# Nanobody design against PqqD

The target is pyrroloquinoline quinone biosynthesis protein PqqD from Pseudomonadota.

Target sequence: MIGPDARPMLAKGVRLREDRVRGGHNLLAPEHVLRVNASSAAILALCDGARGIDEIAEILASTYQGERERIAQDVRALLADLMARRLVET

Starting nanobody, numbered sequentially along its chain: QVQLQESGGGLVQAGGSLRLSCAASGTISSFVQLGWYRQAPGKERELVAGILPGIVTNYADSVKSRFTISRDNAKNTVYLQMNSLKPEDTAVYYCAAYDSGRGGKRYWGQGTQVTVSS

The two are predicted to dock like this:
């Protein structure tokens, strides 16, 4: 379970990049590429170790005019999955 | 203290184009989101376009494919290219920035008028 003080960041060697050919975004890792949808890309754009999940949700809620608690739930779910894949660290 | 200054507004014929600029100045710790909002008379201010790190963008449905947000980090400037303008795009356009430092704060420019004649 991700703690309330966690400051998520992409794992070493993992980068978020725009796919200029197909559109959208990819998560680039040392030996593979994972395509991510628009909501995942927005969450991951804010995962640089500088802020916690509540602030990530606040920025996204004000950017996309969404519900903060629902966004925080989605952020935690995405990060739990990507931590299990060793693509995100806290 | 952060200041945002918009420029590039004006009067344009329907179907025309304008490019808005927003320059940020002052002491900047961390702008993680930059965006353009607009407010037409008698209406609430609405998001037009936003840009996050990694060139992750978001657009209001009413402007998708016609407007493009971009950022020049070297100049600390965000742009809004507005093509195929319609009278419904008439509004005051505001630049906004979210600074994630010290509890997070959103800053607003003074606004620039865009008027699209039919």
């Amino acid at each position: 379970m991700i703690g309330p003080d966690a400051r998520p960041m992409l794992a070493k060697g993992v980068r978020l990049r725009e796919d200029r050919v197909r559109g959208g975004h990819n998560l680039l890792a040392p030996e593979h590429v994972l395509r991510v949808n628009a909501s995942s890309a927005a969450i991951l754009a804010l995962c640089d170790g500088a802020r916690g999940i509540d602030e990530i949700a606040e920025i996204l809620a004000s950017t996309y005019q969404g519900e903060r608690e629902r966004i925080a739930q989605d952020v935690r779910a995405l990060l739990a999955d990507l931590m299990a894949r060793r693509l995100v660290e806290t | 203290q952060v200041q945002l200054q918009e420029s590039g507004g004006g009067l344009v014929q329907a179907g025309g184009s304008l490019r808005l600029s927003c320059a940020a100045s002052g002491t900047i710790s961390s702008f993680v989101q930059l965006g353009w909002y607009r407010q037409a008379p008698g209406k609430e201010r609405e998001l037009v376009a936003g840009i996050l790190p990694g060139i992750v963008t978001n657009y209001a449905d009413s402007v998708k494919s016609r407007f493009t947000i971009s950022r020049d980090n070297a100049k600390n400037t965000v742009y809004l290219q507005m093509n195929s303008l319609k009278p419904e795009d008439t509004a005051v356009y505001y630049c906004a920035a979210y600074d994630s430092g010290r509890g997070g704060k959103r800053y607003w420019g003074q606004g620039t008028q865009v008027t699209v004649s039919s």

All structures and binding effects here are computed predictions, and none comes from an experiment.

## 1. Q33→F

In the binder's CDR1, Q33 rests against the target's I59. What happens when this polar side chain becomes an aromatic ring?

Result: The mutant ranks better, and F33 is carried forward. The ring makes no lasting contact with the target. Nearby, binder V32 leaves target R51 and I59, while the backbone of binder S30 gains a hydrogen bond to R51. Any benefit may be indirect, through the way CDR1 sits.

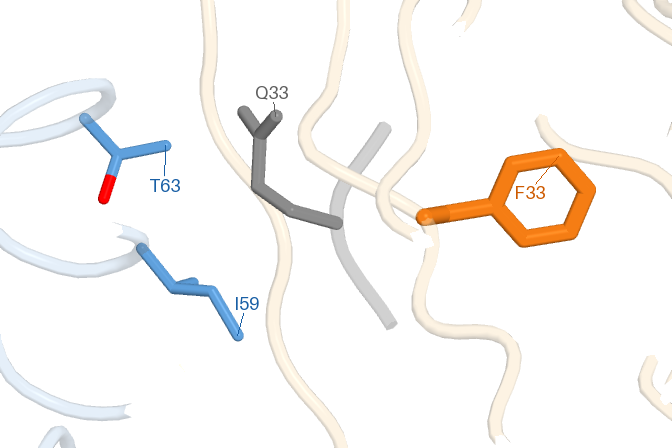
Q33→F near target I59 and T63, with the old side chain in gray, the new one in orange and target residues in blue. The close-ups each come from a single predicted structure, whose polar contacts are dashed; the discussion ignores those that don't recur across predictions.

## 2. N58→I

Binder N58, in CDR2, lies against target Y64 and hydrogen-bonds to the backbone of T63. How does a purely hydrophobic side chain fare here?

Result: The swap is predicted to be helpful and is kept. I58 gives up the hydrogen bond but stays against Y64, whose ring plausibly suits a nonpolar neighbor. The pose also shifts: binder V32 returns to target I59, F33 reaches T63, and Y37 moves its hydrogen bond from the backbone of S62 to that of T63.

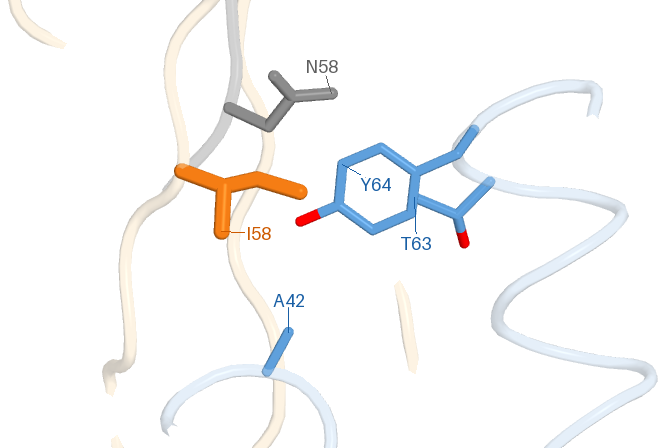
N58→I with target A42, T63 and Y64.

## 3. L52→I

L52 in the binder's CDR2 sits on the target's helical A42 and A45. Does it matter where its side chain branches?

Result: The mutant ranks far worse, so L52 stays. I52 touches target A45 and L46, and the nanobody adopts a different pose. Branching next to the backbone may disturb how this version of the loop settles, though the contacts do not explain so large a drop.

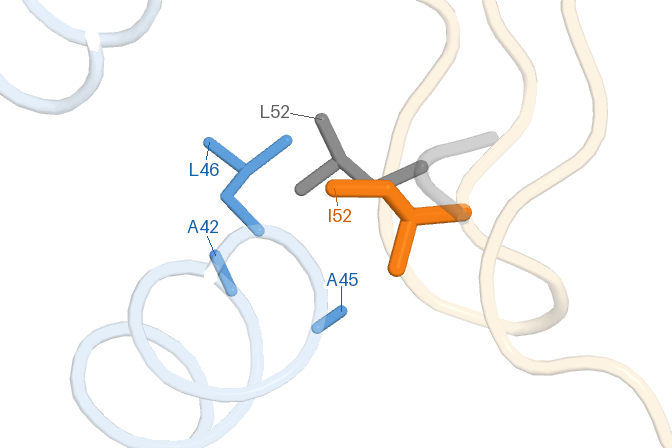
L52→I with target A42, A45 and L46.

## 4. F33→H

Binder F33 now leans on target T63. What is the effect of a smaller, more polar ring?

Result: Predicted binding is much weaker, and F33 is retained. H33 has no steady target contact, and the backbone hydrogen bond from binder R45 to target Q65 disappears. New contacts, including a hydrogen bond from binder S100 to target E55, do not compensate. Histidine may fit this spot poorly.

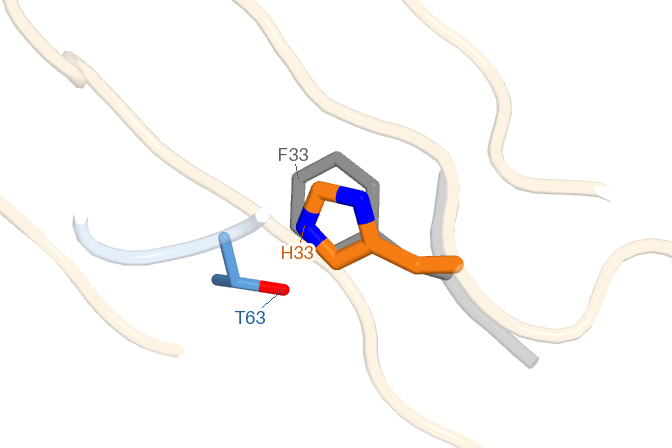
F33→H with target T63.

## 5. F33→Y, T57→W and Y98→F

In the binder, F33 touches target T63, T57 in CDR2 only grazes H25, and Y98 in CDR3 lies on I59 and S62. What do these swaps do together?

Result: The combination is expected to hurt greatly, and none of it is kept. Y33 still touches target T63, and F98 adds E58 to its partners. W57 spreads across A42, T63 and Y64 and hydrogen-bonds to Y64, while binder Y37 and R45 lose hold of target Q65. The added contacts bring no net gain, and this mutant alone cannot show which swap is responsible.

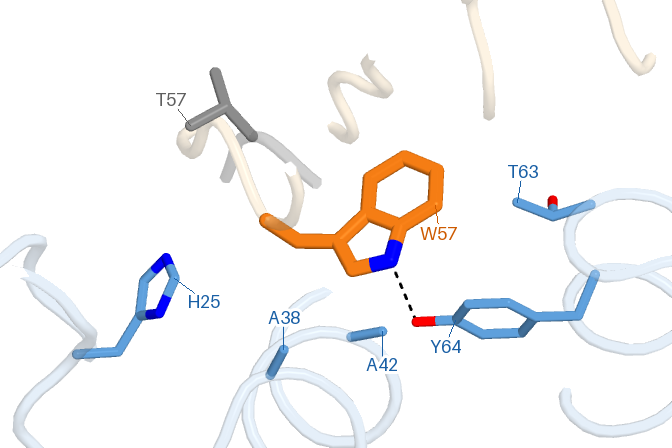
T57→W with target H25, A38, A42, T63 and Y64.

## 6. L52→F

Binder L52 contacts target A42 and A45. How does a larger hydrophobic group compare?

Result: The swap is predicted to be harmless but no improvement, so leucine remains. F52 keeps target A42, leaves A45 and reaches L46, L60 and T63. This mostly nonpolar patch appears to have room for a ring without rewarding the extra bulk.

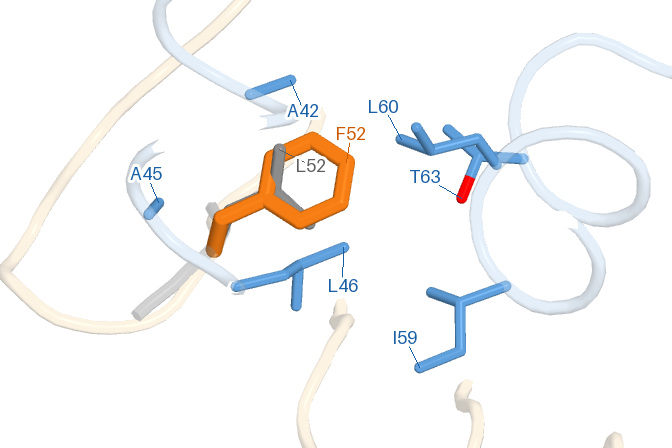
L52→F with target A42, A45, L46, I59, L60 and T63.

## 7. Y98→T

The ring of binder Y98 lies against target I59 and S62. What follows from replacing it with a short side chain?

Result: The mutant ranks about the same, and Y98 stays. T98 only brushes target S62 and no longer reaches I59. The ring's packing therefore seems to contribute little in this design.

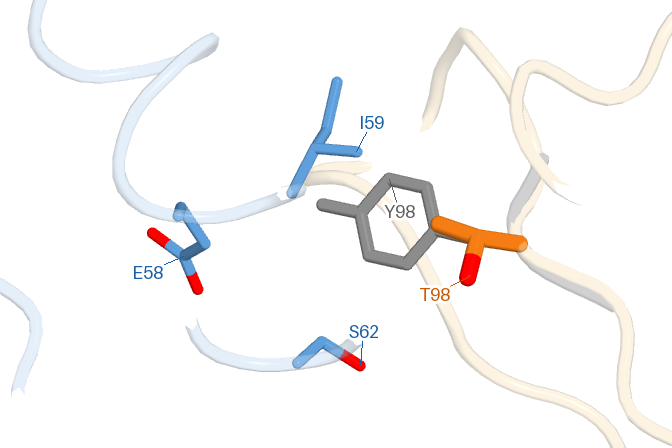
Y98→T with target E58, I59 and S62.

## 8. F33→Y

Binder F33 rests on target T63. What does adding a hydroxyl do when nothing else is changed?

Result: Predicted binding is far weaker, and the swap is dropped. Y33 still touches T63, so the contacts offer no explanation. The hydroxyl might be crowded or lack a partner. This swap alone could account for the drop in mutant 5, which leaves the effects of T57→W and Y98→F unknown.

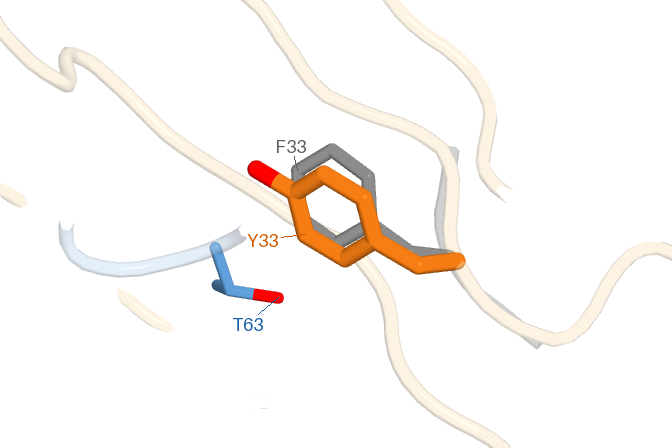
F33→Y with target T63.

## 9. P53→N

P53 in the binder's CDR2 sits against target A45 and L46. What happens when a polar amide replaces its rigid ring?

Result: This swap is expected to help, and it joins the best design so far. N53 hydrogen-bonds to the backbone of target A45 and to D48 in the loop beyond the helix. Proline cannot donate hydrogen bonds, so asparagine probably takes advantage of polar groups that it left unused.

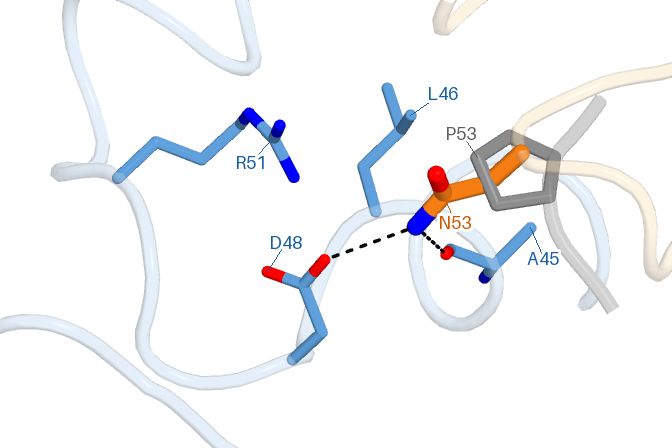
P53→N with target A45, L46, D48 and R51.

## 10. L52→I

With N53 beside it, binder L52 contacts target A42. How does isoleucine fare in this setting?

Result: Predicted binding is about unchanged, and L52 is kept. I52 touches target A42, A45 and L46, while binder R106 loses a hydrogen bond to T63. The same swap was very costly in mutant 3, when position 53 was proline. The new neighbor may let the loop accommodate a differently branched side chain.

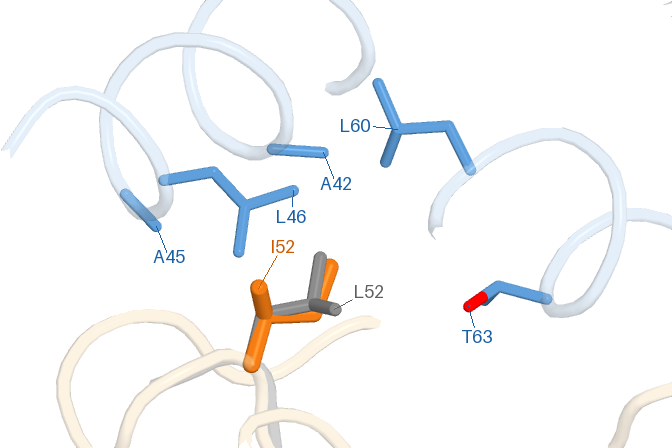
L52→I with target A42, A45, L46, L60 and T63.

## 11. L52→R

Binder L52 lies on target A42. What is the effect of a long, positively charged side chain there?

Result: The mutant ranks far worse and is set aside. It cannot be placed on the target with confidence, so no new contacts can be trusted. A likely reason is the cost of burying a charge in a nonpolar patch. Size alone seems less likely, since phenylalanine was tolerated.

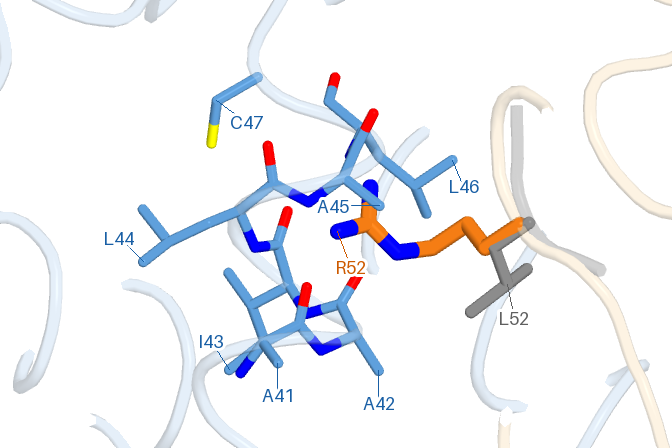
L52→R laid onto the earlier design's pose, with target residues A41 through C47.

## 12. F33→Q

Binder F33 touches target T63. What happens if the original glutamine returns?

Result: The reversal is predicted to be harmless, with no gain, and F33 stays. Q33 also touches target T63, and binder L52 picks up L46. Phenylalanine's early advantage thus seems to depend on the surrounding design. Because glutamine is tolerated, polarity alone cannot explain the histidine and tyrosine results; the fit of a rigid polar ring may be the problem.

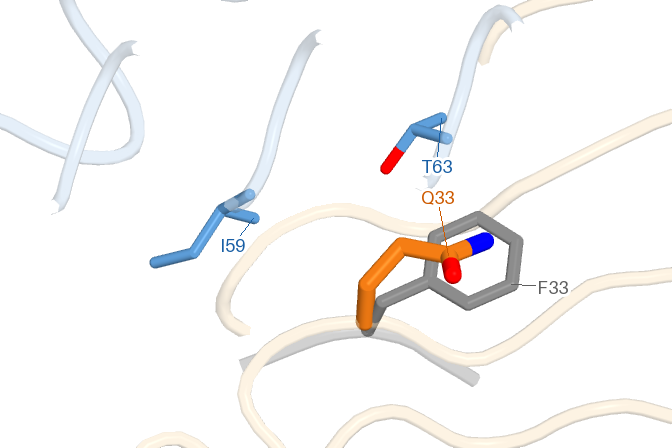
F33→Q with target I59 and T63.

## 13. V32→P, I55→L and G104→V

Binder V32 in CDR1 touches target I59, I55 in CDR2 skims L16 and A45, and G104 in CDR3 has no lasting contact. How does changing all three play out?

Result: Predicted binding is stronger, and all three swaps are carried forward. P32 lies against target R51 and I59, L55 settles on A45, and V104 meets E55, E58 and I59. The backbones of binder G101 and G103 gain hydrogen bonds to target E55, although binder Y98 and R106 lose some contacts. A closer fit of CDR3 to the helix is a plausible reason, but no single swap can take the credit.

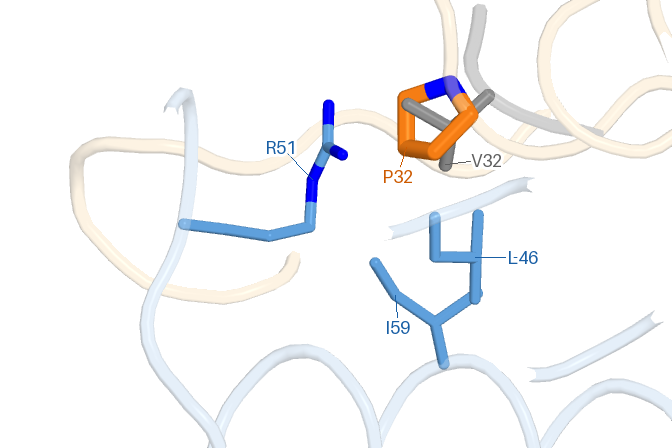
V32→P with target L46, R51 and I59.

## 14. R106→K

R106 in the binder's CDR3 packs against target E58, forms a salt bridge with it and hydrogen-bonds to S62. How does lysine compare?

Result: The mutant ranks about level with the best design so far, which keeps R106. K106 holds the hydrogen bond to target S62 but loses E58, and binder Y37 gains contact with Q65. The salt bridge appears dispensable, perhaps because water competes for these charges.

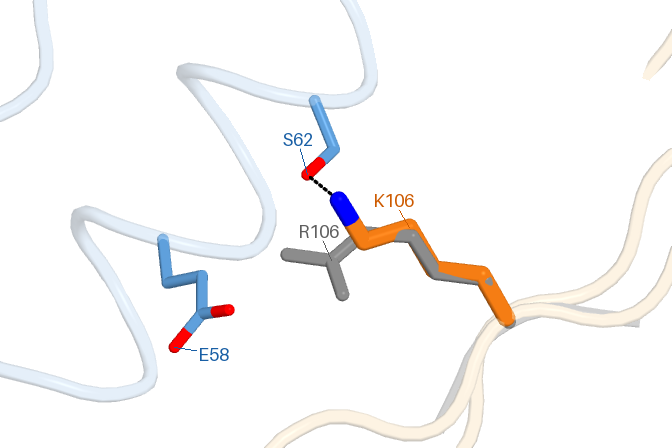
R106→K with target E58 and S62.

## 15. G101→P

The backbone of binder G101 hydrogen-bonds to target E55. What happens with proline, which has no backbone NH?

Result: The swap is expected neither to help nor to hurt, and it is not adopted. P101 only brushes target A50 and E55, but the backbone of binder R102 now bonds to E55. The loop seems able to manage without the particular bond from position 101.

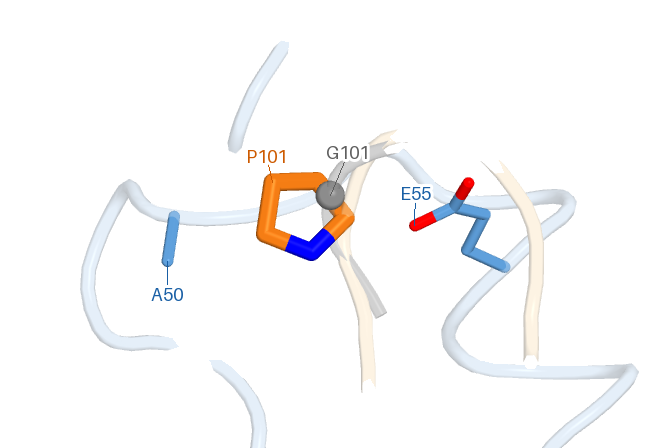
G101→P with target A50 and E55.

## 16. P32→R

Binder P32 sits against target R51 and I59, with the acidic D48 nearby. What does a positive charge do here?

Result: The swap is predicted to be very harmful, so P32 remains. R32 forms a salt bridge with target D48 but also comes close to the positive R51. In CDR3, binder G101 and G103 lose their hydrogen bonds to target E55, and V104 leaves I59. Charge repulsion and bulk probably outweigh the new salt bridge.

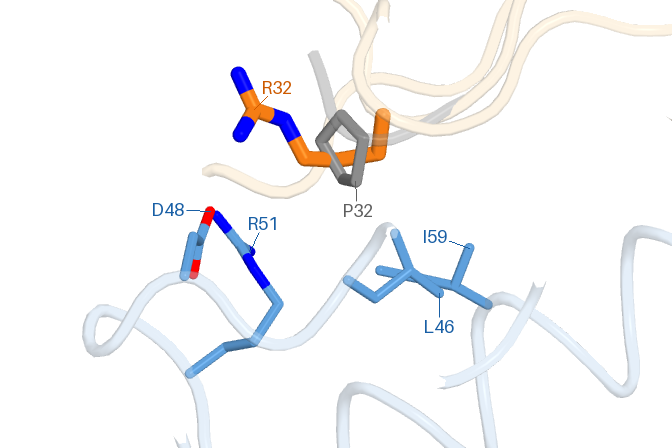
P32→R with target L46, D48, R51 and I59.

## 17. G101→K

Binder G101 reaches target E55 through its backbone. How does a lysine fare near that acidic residue?

Result: Predicted binding hardly changes, and glycine stays. K101 makes no steady target contact, and the hydrogen bonds to E55 from binder positions 101 and 103 both vanish. The lysine may simply point into solvent. Losing these bonds costs little, which suggests they are not the main reason for the drop in mutant 16.

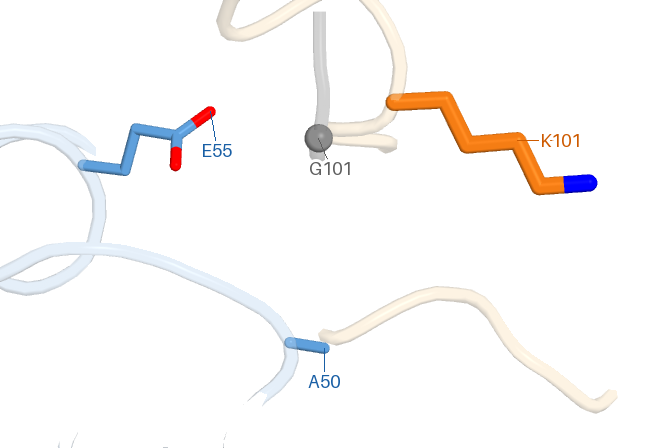
G101→K with target A50 and E55.

## 18. G101→Y

Binder G101 has no side chain and bonds to target E55 by its backbone. What is the effect of a large aromatic residue?

Result: This mutant also ranks about the same and is not kept. Y101 finds no lasting partner on the target, and the bonds from binder positions 101 and 103 to E55 are again lost. With proline, lysine and tyrosine all tolerated, position 101 probably lies at the exposed edge of the interface.

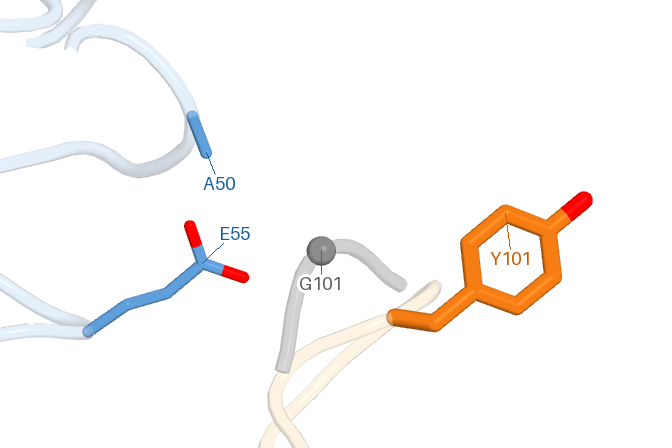
G101→Y with target A50 and E55.

## 19. P32→T, F33→L and V104→G

Binder P32 touches target R51 and I59, F33 touches T63, and V104 lies on E55, E58 and I59. What is the joint effect of these swaps?

Result: Predicted binding is much weaker, and the best design so far is unchanged. T32 keeps only target I59, L33 still meets T63, and G104 loses all steady contact. Binder Y37 and Y98 let go of target S62, and G101 loses E55. Reduced packing along this helix is a plausible cause, but the three effects cannot be separated.

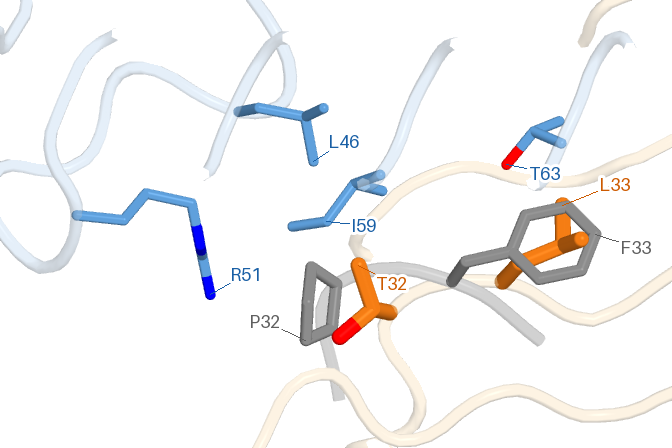
P32→T and F33→L with target L46, R51, I59 and T63.

## The best design and what the target favors

The best design overall is mutant 13, which carries V32→P, Q33→F, P53→N, I55→L, N58→I and G104→V. It ranks far better than the starting nanobody, and its interface is predicted with confidence.

Final sequence: QVQLQESGGGLVQAGGSLRLSCAASGTISSFPFLGWYRQAPGKERELVAGILNGLVTIYADSVKSRFTISRDNAKNTVYLQMNSLKPEDTAVYYCAAYDSGRGVKRYWGQGTQVTVSS

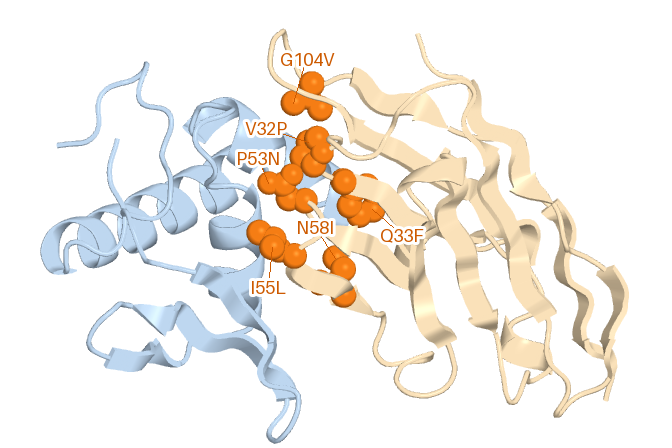
The whole final complex, with the target in pale blue, the binder in pale orange and the side chains that differ from the start as orange spheres.

The predictions favor nonpolar CDR2 side chains against the target's helices. Binder L52 covers target A42 and L60, L55 and V56 meet A45, and I58 lies on Y64. At position 52, phenylalanine was tolerated, as was isoleucine once N53 was present. Where the target helix gives way to a loop, the predictions favor a hydrogen-bonding side chain, with binder N53 engaging D48 and the backbone of A45.

Along the target helix from E55 to Y64, the favored design places compact, nonpolar P32 and V104 against I59, though their benefit was seen only together and alongside L55. Binder position 33 faces target T63 and accepts phenylalanine or glutamine. The framework takes part too, with binder Y37 bonding to the backbone of target S62 and T63, and R45 to Q65. Binder positions 98, 101 and 106 appear more forgiving, as the single swaps tried there changed little.

The predictions argue against arginine at binder position 52, where it would face a nonpolar patch, and at position 32, where it approaches target R51. They also disfavor histidine or tyrosine at binder position 33.